Mutating a minibinder against a DPANN Endonuclease V

The starting design was an 82-residue helical minibinder set against Endonuclease V from the DPANN group. All structures and outcomes here were computed predictions, and none was tested experimentally.

Target sequence, possibly a single domain: MVRVNLVNPKKLADQHLIAEYDEILMLVAYIKRYPEVDGIPEEYCLGEGHMRFFKNKLDYLKKRHELIKKEMKKRNFQVNKTVDLQGFNEKNKGNWIAKKEDLNLIKKRIITKLRLKPTYYRHYGEYKPVTFFIKLLRD

Starting design: RELSDEELAHVKDYFGEEGLKRVDKFLEKRENGEAPDYDAMADISVDIFEAVVEEFGSGSVEDLEFESAEELVEVLRRVRAV

Predicted structure:
């Protein structure tokens, strides 16, 4: 499962932060194995096409991963892996700037995930109600 | 979503003898109450992802996620049991 959450990492539940750390590494491995850039979706999307959308945005993914790691370290998680762009074709490298609509889309998905497990999510290791996380996402 | 028995069997085969030793070491540390090794967790999660993509295609992983060490432990116990 791969989901780049776009939002400021400070706004993520511990479990969503931890998942994105792994999932960016999965996405980079996917791009390494399947580097072809034909048929890249024009817009950020969830579900089908999400991984293909990032196939030319490795510079964004590297920066996003470092932001995720910085927040994880602040929350006292020990994380040391780095996205390494050596050996990738230039066609796979690139940046991107999320639009307001993209942020709204992923925030809705995150809220849906929070509500599926209303007592599961932690913030700095402490369980918090769903309303706590919704407030963080909307600040 | 949960991995199917077919997917679990393939993941086990993908790990091989050496991969299963790393899995067993991760599980032992968790049973002993040690804090999660998030780098080991990432390595294992990437391997599960690659195993599923290789055999079942990239569409099969779009609903699959591991949001915690506890979820990964449960998956790995199922991998070991098949």
């Amino acid at each position: 499962m791969v989901r780049v959450n776009l939002v400021n990492p400070k706004k993520l539940a511990d479990q969503h932060l931890i998942a994105e750390y792994d999932e960016i590494l999965m996405l980079v491995a996917y791009i390494k194995r399947y580097p072809e850039v034909d048929g890249i979706p024009e817009e950020y999307c969830l579900g089908e096409g999400h991984m293909r959308f990032f196939k030319n945005k490795l510079d964004y993914l590297k920066k996003r991963h470092e932001l995720i790691k910085k927040e994880m370290k602040k929350r006292n998680f020990q994380v040391n892996k780095t996205v390494d762009l050596q050996g990738f074709n230039e066609k796979n490298k690139g940046n991107w700037i999320a639009k307001k609509e993209d942020l709204n889309l992923i925030k809705k998905r995150i809220i849906t995930k929070l509500r599926l497990k209303p007592t599961y999510y932690r913030h700095y290791g402490e369980y918090k109600p769903v309303t706590f996380f919704i407030k963080l996402l909307r600040d | 979503r949960e991995l199917s028995d077919e997917e679990l069997a393939h993941v086990k085969d993908y790990f091989g003898e050496e991969g299963l030793k790393r899995v067993d070491k991760f599980l032992e540390k968790r049973e002993n109450g040690e804090a999660p090794d998030y780098d080991a967790m990432a390595d294992i999660s990437v391997d599960i992802f690659e195993a599923v993509v290789e055999e079942f295609g990239s569409g099969s992983v779009e609903d699959l996620e591991f949001e915690s060490a506890e979820e990964l432990v449960e998956v790995l116990r199922r991998v070991r049991a098949v």

Helix 3 formed most of the binder's interface. Its Y38 lay against target I18 and F77, D39 hydrogen-bonded to target Y21 and N80, and V46 and F49 covered a hydrophobic patch around target M26. Binder D43 paired with target K81, and binder E50 and E54 with target R33. In a later binder loop, E65 formed salt bridges to target R3 and K113, while E67 engaged target H16, K117 and Y121. This was the first working design.

The binder with Y38F and E50K was predicted to fall far short of the working design. It could not be placed reliably on the target. Y38F removed a hydroxyl near target I18 and F77, while E50K put a positive charge where an acid had paired with target R33, plausibly causing repulsion.

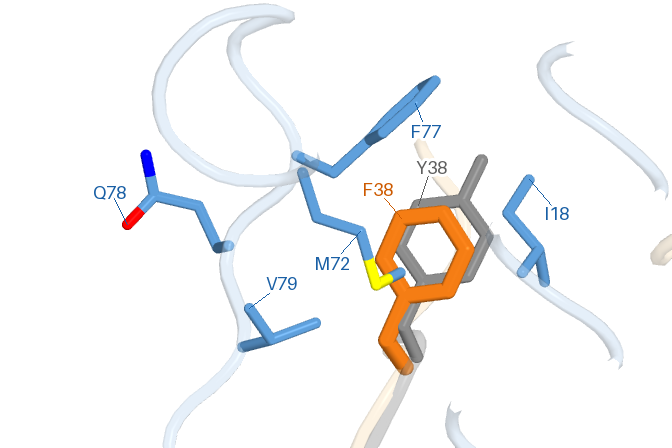
Y38F overlaid on the earlier pose near target I18 and F77, with the old side chain gray, the new one orange and target residues blue. Dashes in these pictures mark polar contacts in a single prediction; some don't hold up in repeat predictions, and the text doesn't count them.

Modelled binding by the E54W, E65Y variant trailed the working design badly. W54 rested against target R33 and Y65 hydrogen-bonded to target K113, but neither neutral ring could keep the acids' salt bridges. Hydrogen bonds from binder E62 and L64 to the target backbone also disappeared, suggesting a wider loosening.

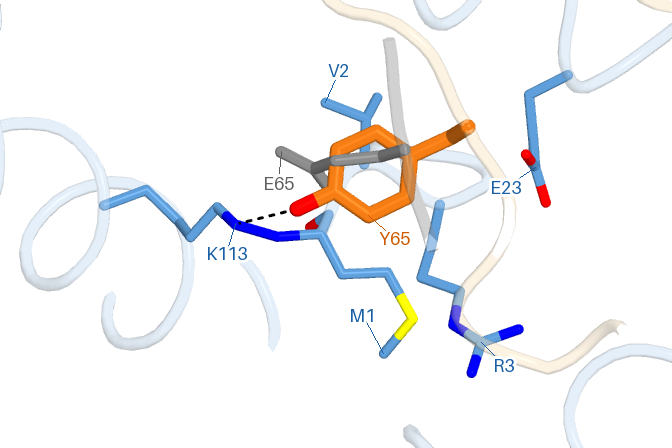
E65Y with target M1, R3, E23 and K113.

The M41H, S58E variant was a stronger predicted binder and became the working design. Both old side chains had only grazed the target. H41 now hydrogen-bonded to target D22, and the longer, charged E58 reached target Y30, M51 and R52 through a hydrogen bond, packing and a salt bridge. Either mutation or both could have supplied the gain.

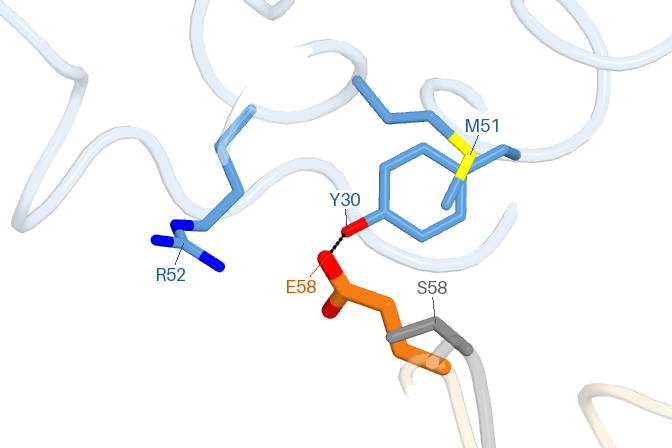
S58E with target Y30, M51 and R52.

The set D39W, E62K and E65K stood far below the working design in computed binding. No dependable complex emerged. Tryptophan probably could not reproduce the hydrogen bonds from D39 to target Y21 and N80. The lysines reversed the binder's charge beside target E48 and K113, the latter a former salt-bridge partner.

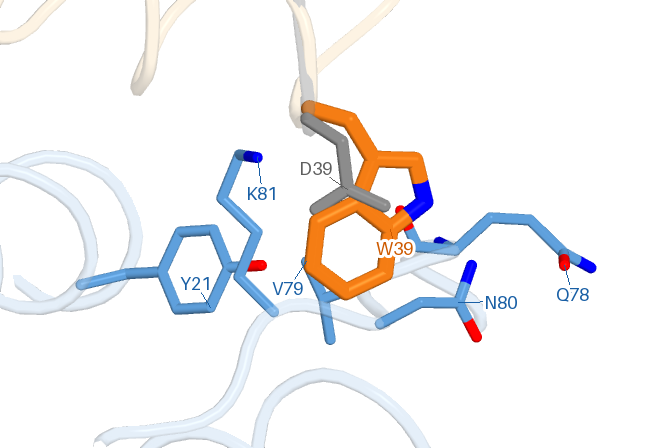
D39W overlaid on the earlier pose near target Y21, N80 and K81.

For Y38I, L64Y and S68D, the predicted binding outlook was strongly negative. I38 touched more of the target, adding Y21, M72 and V79, Y64 added a backbone hydrogen bond to target V2, and D68 kept the bond to target Y120. Elsewhere, binder E67 lost its salt bridge to target K117, though binder E58 gained one to target K55. These mixed changes did not explain so large a drop.

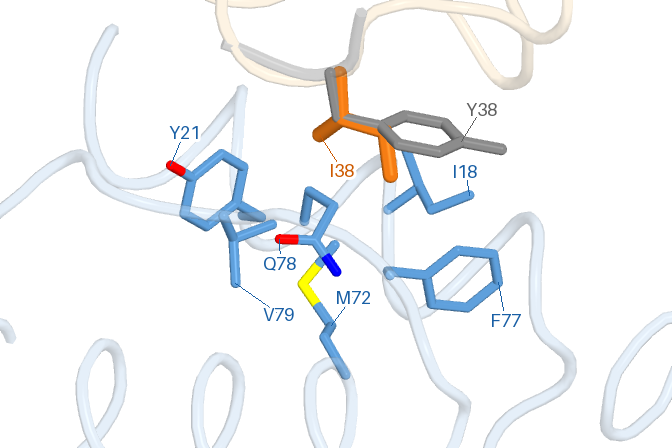
Y38I with target I18, Y21, M72, F77 and V79.

With A42K, V61I and E67R, predicted affinity went sharply down. The binder's placement became uncertain. A42 had sat against target K81 and E67 had paired with target K117, so both new positive charges may have been repelled. V61 had made little contact, and its mutation could not be judged separately.

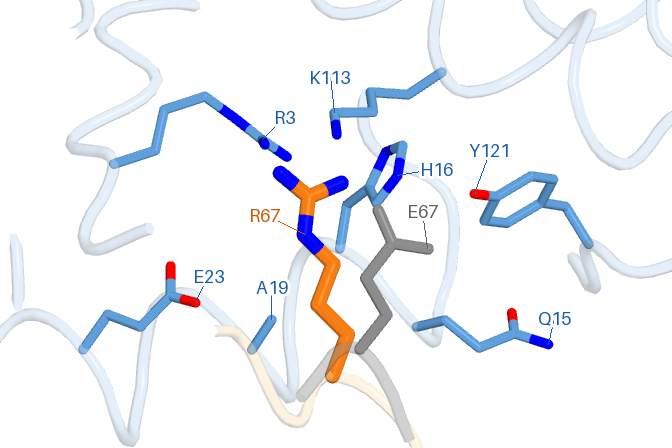
E67R overlaid on the earlier pose near target H16, K113 and Y121.

The binder with Y38F and E67W was predicted to underperform the working design. F38 still lay against target I18 and F77 and also reached V79. W67 merely brushed target D22, giving up the glutamate's bonds to target H16, Y121 and K117. Losing that polar network seemed the likelier cost, though neither mutation was tried alone.

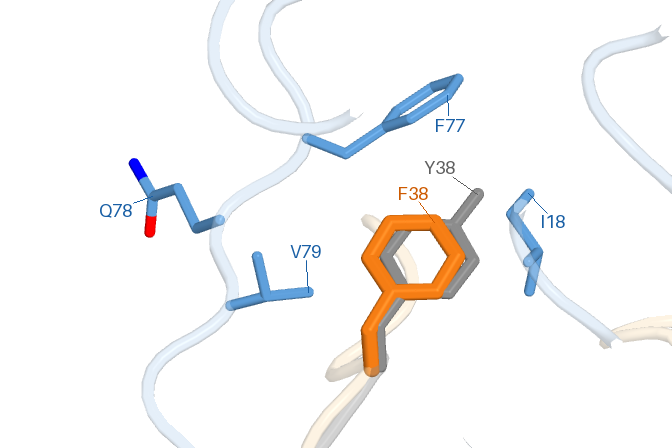
Y38F with target I18, F77, Q78 and V79.

Computed binding by the Y38A, E62V variant lagged far behind the working design. The small A38 touched target Y21 instead of I18 and F77, and V62 met target G47 instead of E48. Binder S45 also left target D22, and binder E67 lost its pairing with target K117, suggesting that the binder sat differently.

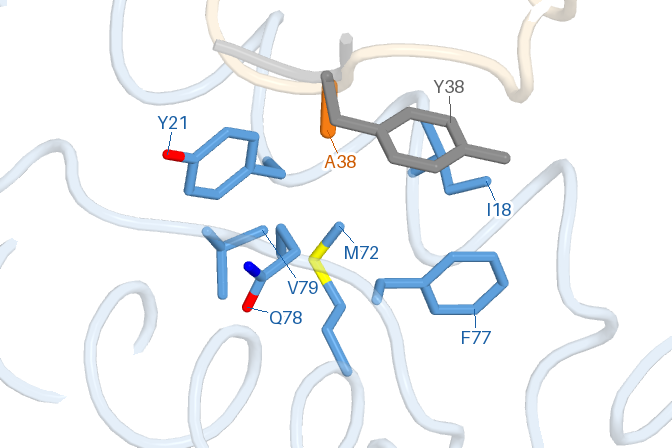
Y38A with target I18, Y21 and F77.

The D39E, E67F variant was a far weaker predicted binder than the working design. It had no trustworthy pose. E39 kept the charge but may have been too long for the aspartate's bonds to target Y21 and N80. F67 had no polar group to offer target H16, Y121 or K117.

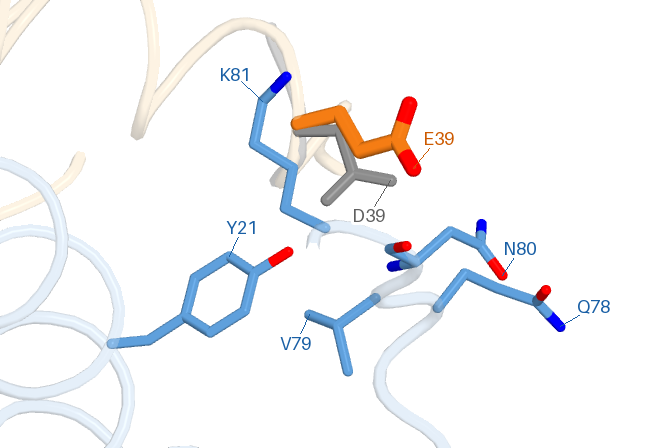
D39E overlaid on the earlier pose near target Y21, N80 and K81.

The pair Y38W and A42L ranked far beneath the working design in predicted binding. Its contacts could not be assigned with confidence. Both mutations added bulk where the binder already touched the target, at I18 and F77 for the first and Y21 and K81 for the second, so crowding was a plausible cause.

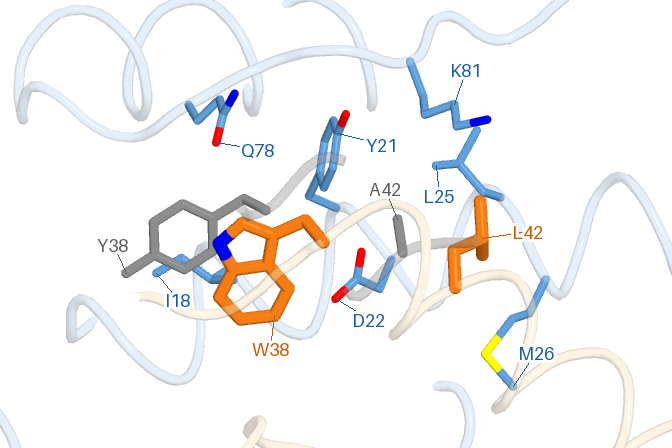
A42L and Y38W with target I18, Y21, L25 and K81.

For A35P and E50M, the predicted binding outlook was positive, and both joined the working design. E50 had by then been resting only on target A29, without its original salt bridge. The flexible, nonpolar M50 spread across target A29, Y30 and R33. Binder position 35 made no lasting contact before or after, though proline may have stiffened its loop, so the credit could not be divided.

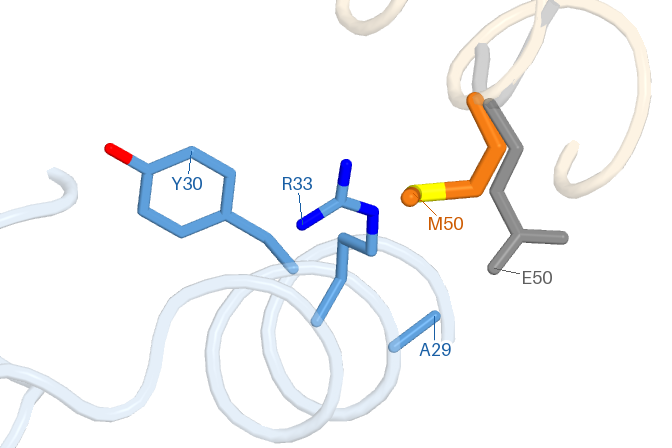
E50M with target A29, Y30 and R33.

With D39L, F49L and E67Y, expected affinity dropped steeply. No reliable pose was found. Leucine could not make the side-chain hydrogen bonds of binder D39, and tyrosine could not keep the salt bridge to target K117. L49 also offered less surface than the ring that had covered target V2, M26 and M51.

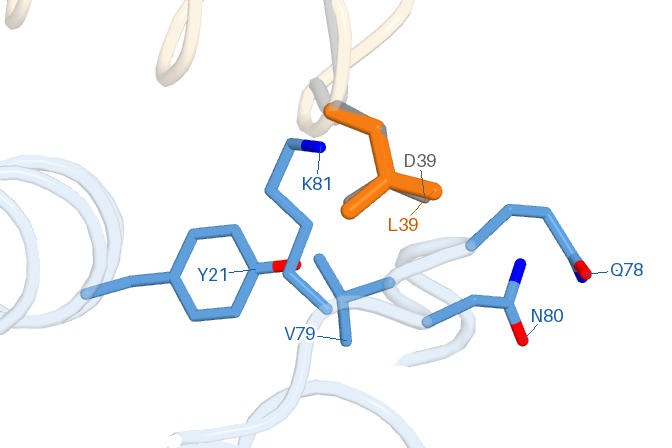
D39L overlaid on the earlier pose near target Y21, V79 and N80.

The binder with F49I and E58D was predicted to bind less well than the working design. I49 held on to target M26 but lost V2 and M51. The shorter D58 still paired with target R52, but lost the hydrogen bond to target Y30 and sat near the like-charged target E48. Reach seemed to matter at one or both positions.

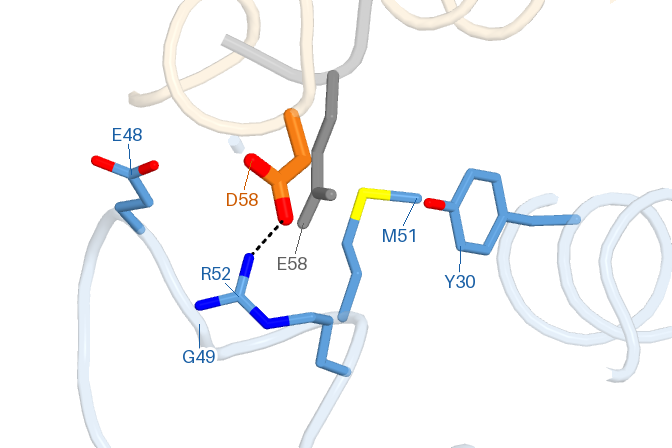
E58D with target Y30, E48, M51 and R52.

Modelled binding by the V46L, E54D, E65K variant trailed the working design. L46 kept contact with target M26 but not L25, and K65 gave up the salt bridge to target K113. D54 formed a salt bridge to target R33, which E54 had only skimmed, but this apparently did not offset those losses and thinner packing along binder helix 3.

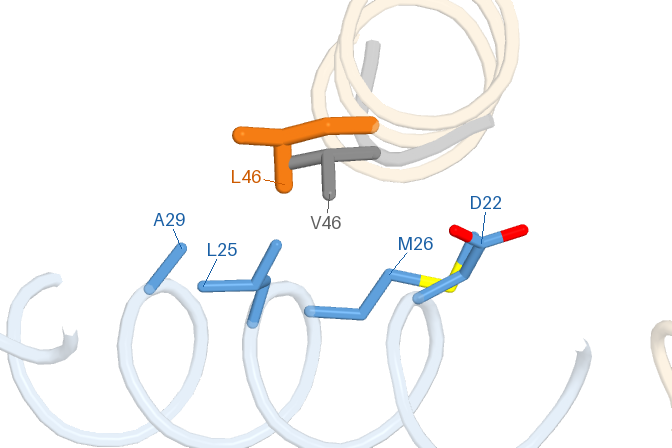
V46L with target D22, L25, M26 and A29.

The R30V, F49Y, V73A variant was a stronger predicted binder, and all three mutations were kept. Y49 stayed against target M26, traded target V2 and M51 for M1 and E23, and hydrogen-bonded to E23, presumably through its added hydroxyl. Binder S45 and E54 gained hydrogen bonds to target D22 and Y34, respectively, while binder E58 lost its bond to target Y30. Binder positions 30 and 73 had no persistent target contact, but may have contributed indirectly.

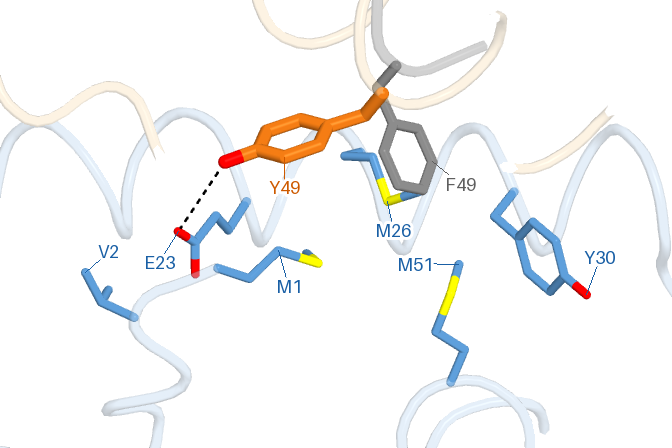
F49Y with target M1, V2, E23, M26 and M51.

The pair D39V and E65D stood far below the working design in computed binding. D65 kept the salt bridge to target K113 but no longer touched target M1 and V2. V39 lost the aspartate's hold on target Y21 and V79 to K81, and binder H41 and S45 lost their hydrogen bonds to target D22, as though that end of helix 3 had lifted away.

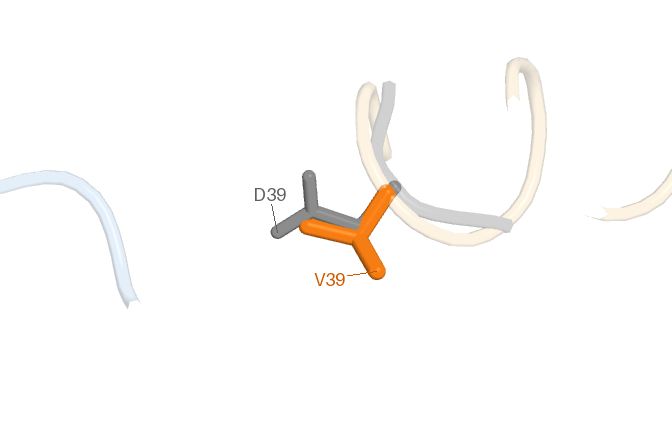
D39V, with the old binder overlaid on the new pose.

The best design carried R30V, A35P, M41H, F49Y, E50M, S58E and V73A. It was predicted to bind far better than the start, with a confidently modelled interface.

Final design: RELSDEELAHVKDYFGEEGLKRVDKFLEKVENGEPPDYDAHADISVDIYMAVVEEFGEGSVEDLEFESAEELAEVLRRVRAV

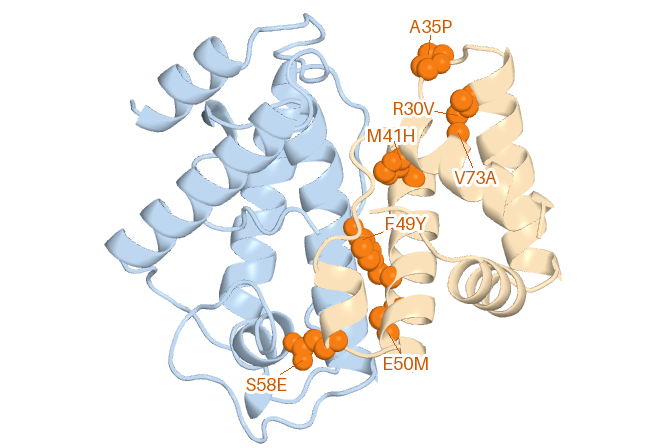
The final complex, with the target pale blue, the binder pale orange and side chains that differ from the start as orange spheres.

The predictions favored a binder whose helix 3 matched the target's mixed surface. At one end, that meant Y38 against target I18 and F77, a short acid at 39 for target Y21 and N80, a small residue at 42, and hydrogen-bonding side chains at 41 and 45 for target D22. Further along, they favored V46 on target L25 and M26, an aromatic ring with a hydroxyl at 49 for target M26 and E23, and methionine at 50 across target A29, Y30 and R33. Beyond that helix, they favored glutamates at binder 58, 65 and 67, facing target R52, K113 and K117.

They disfavored designs that placed positive charges opposite the target's lysines and arginines, enlarged binder A42, dropped the ring at binder 49, or replaced binder Y38, D39, E65 or E67. Because every design combined mutations, each single-position preference remained an inference.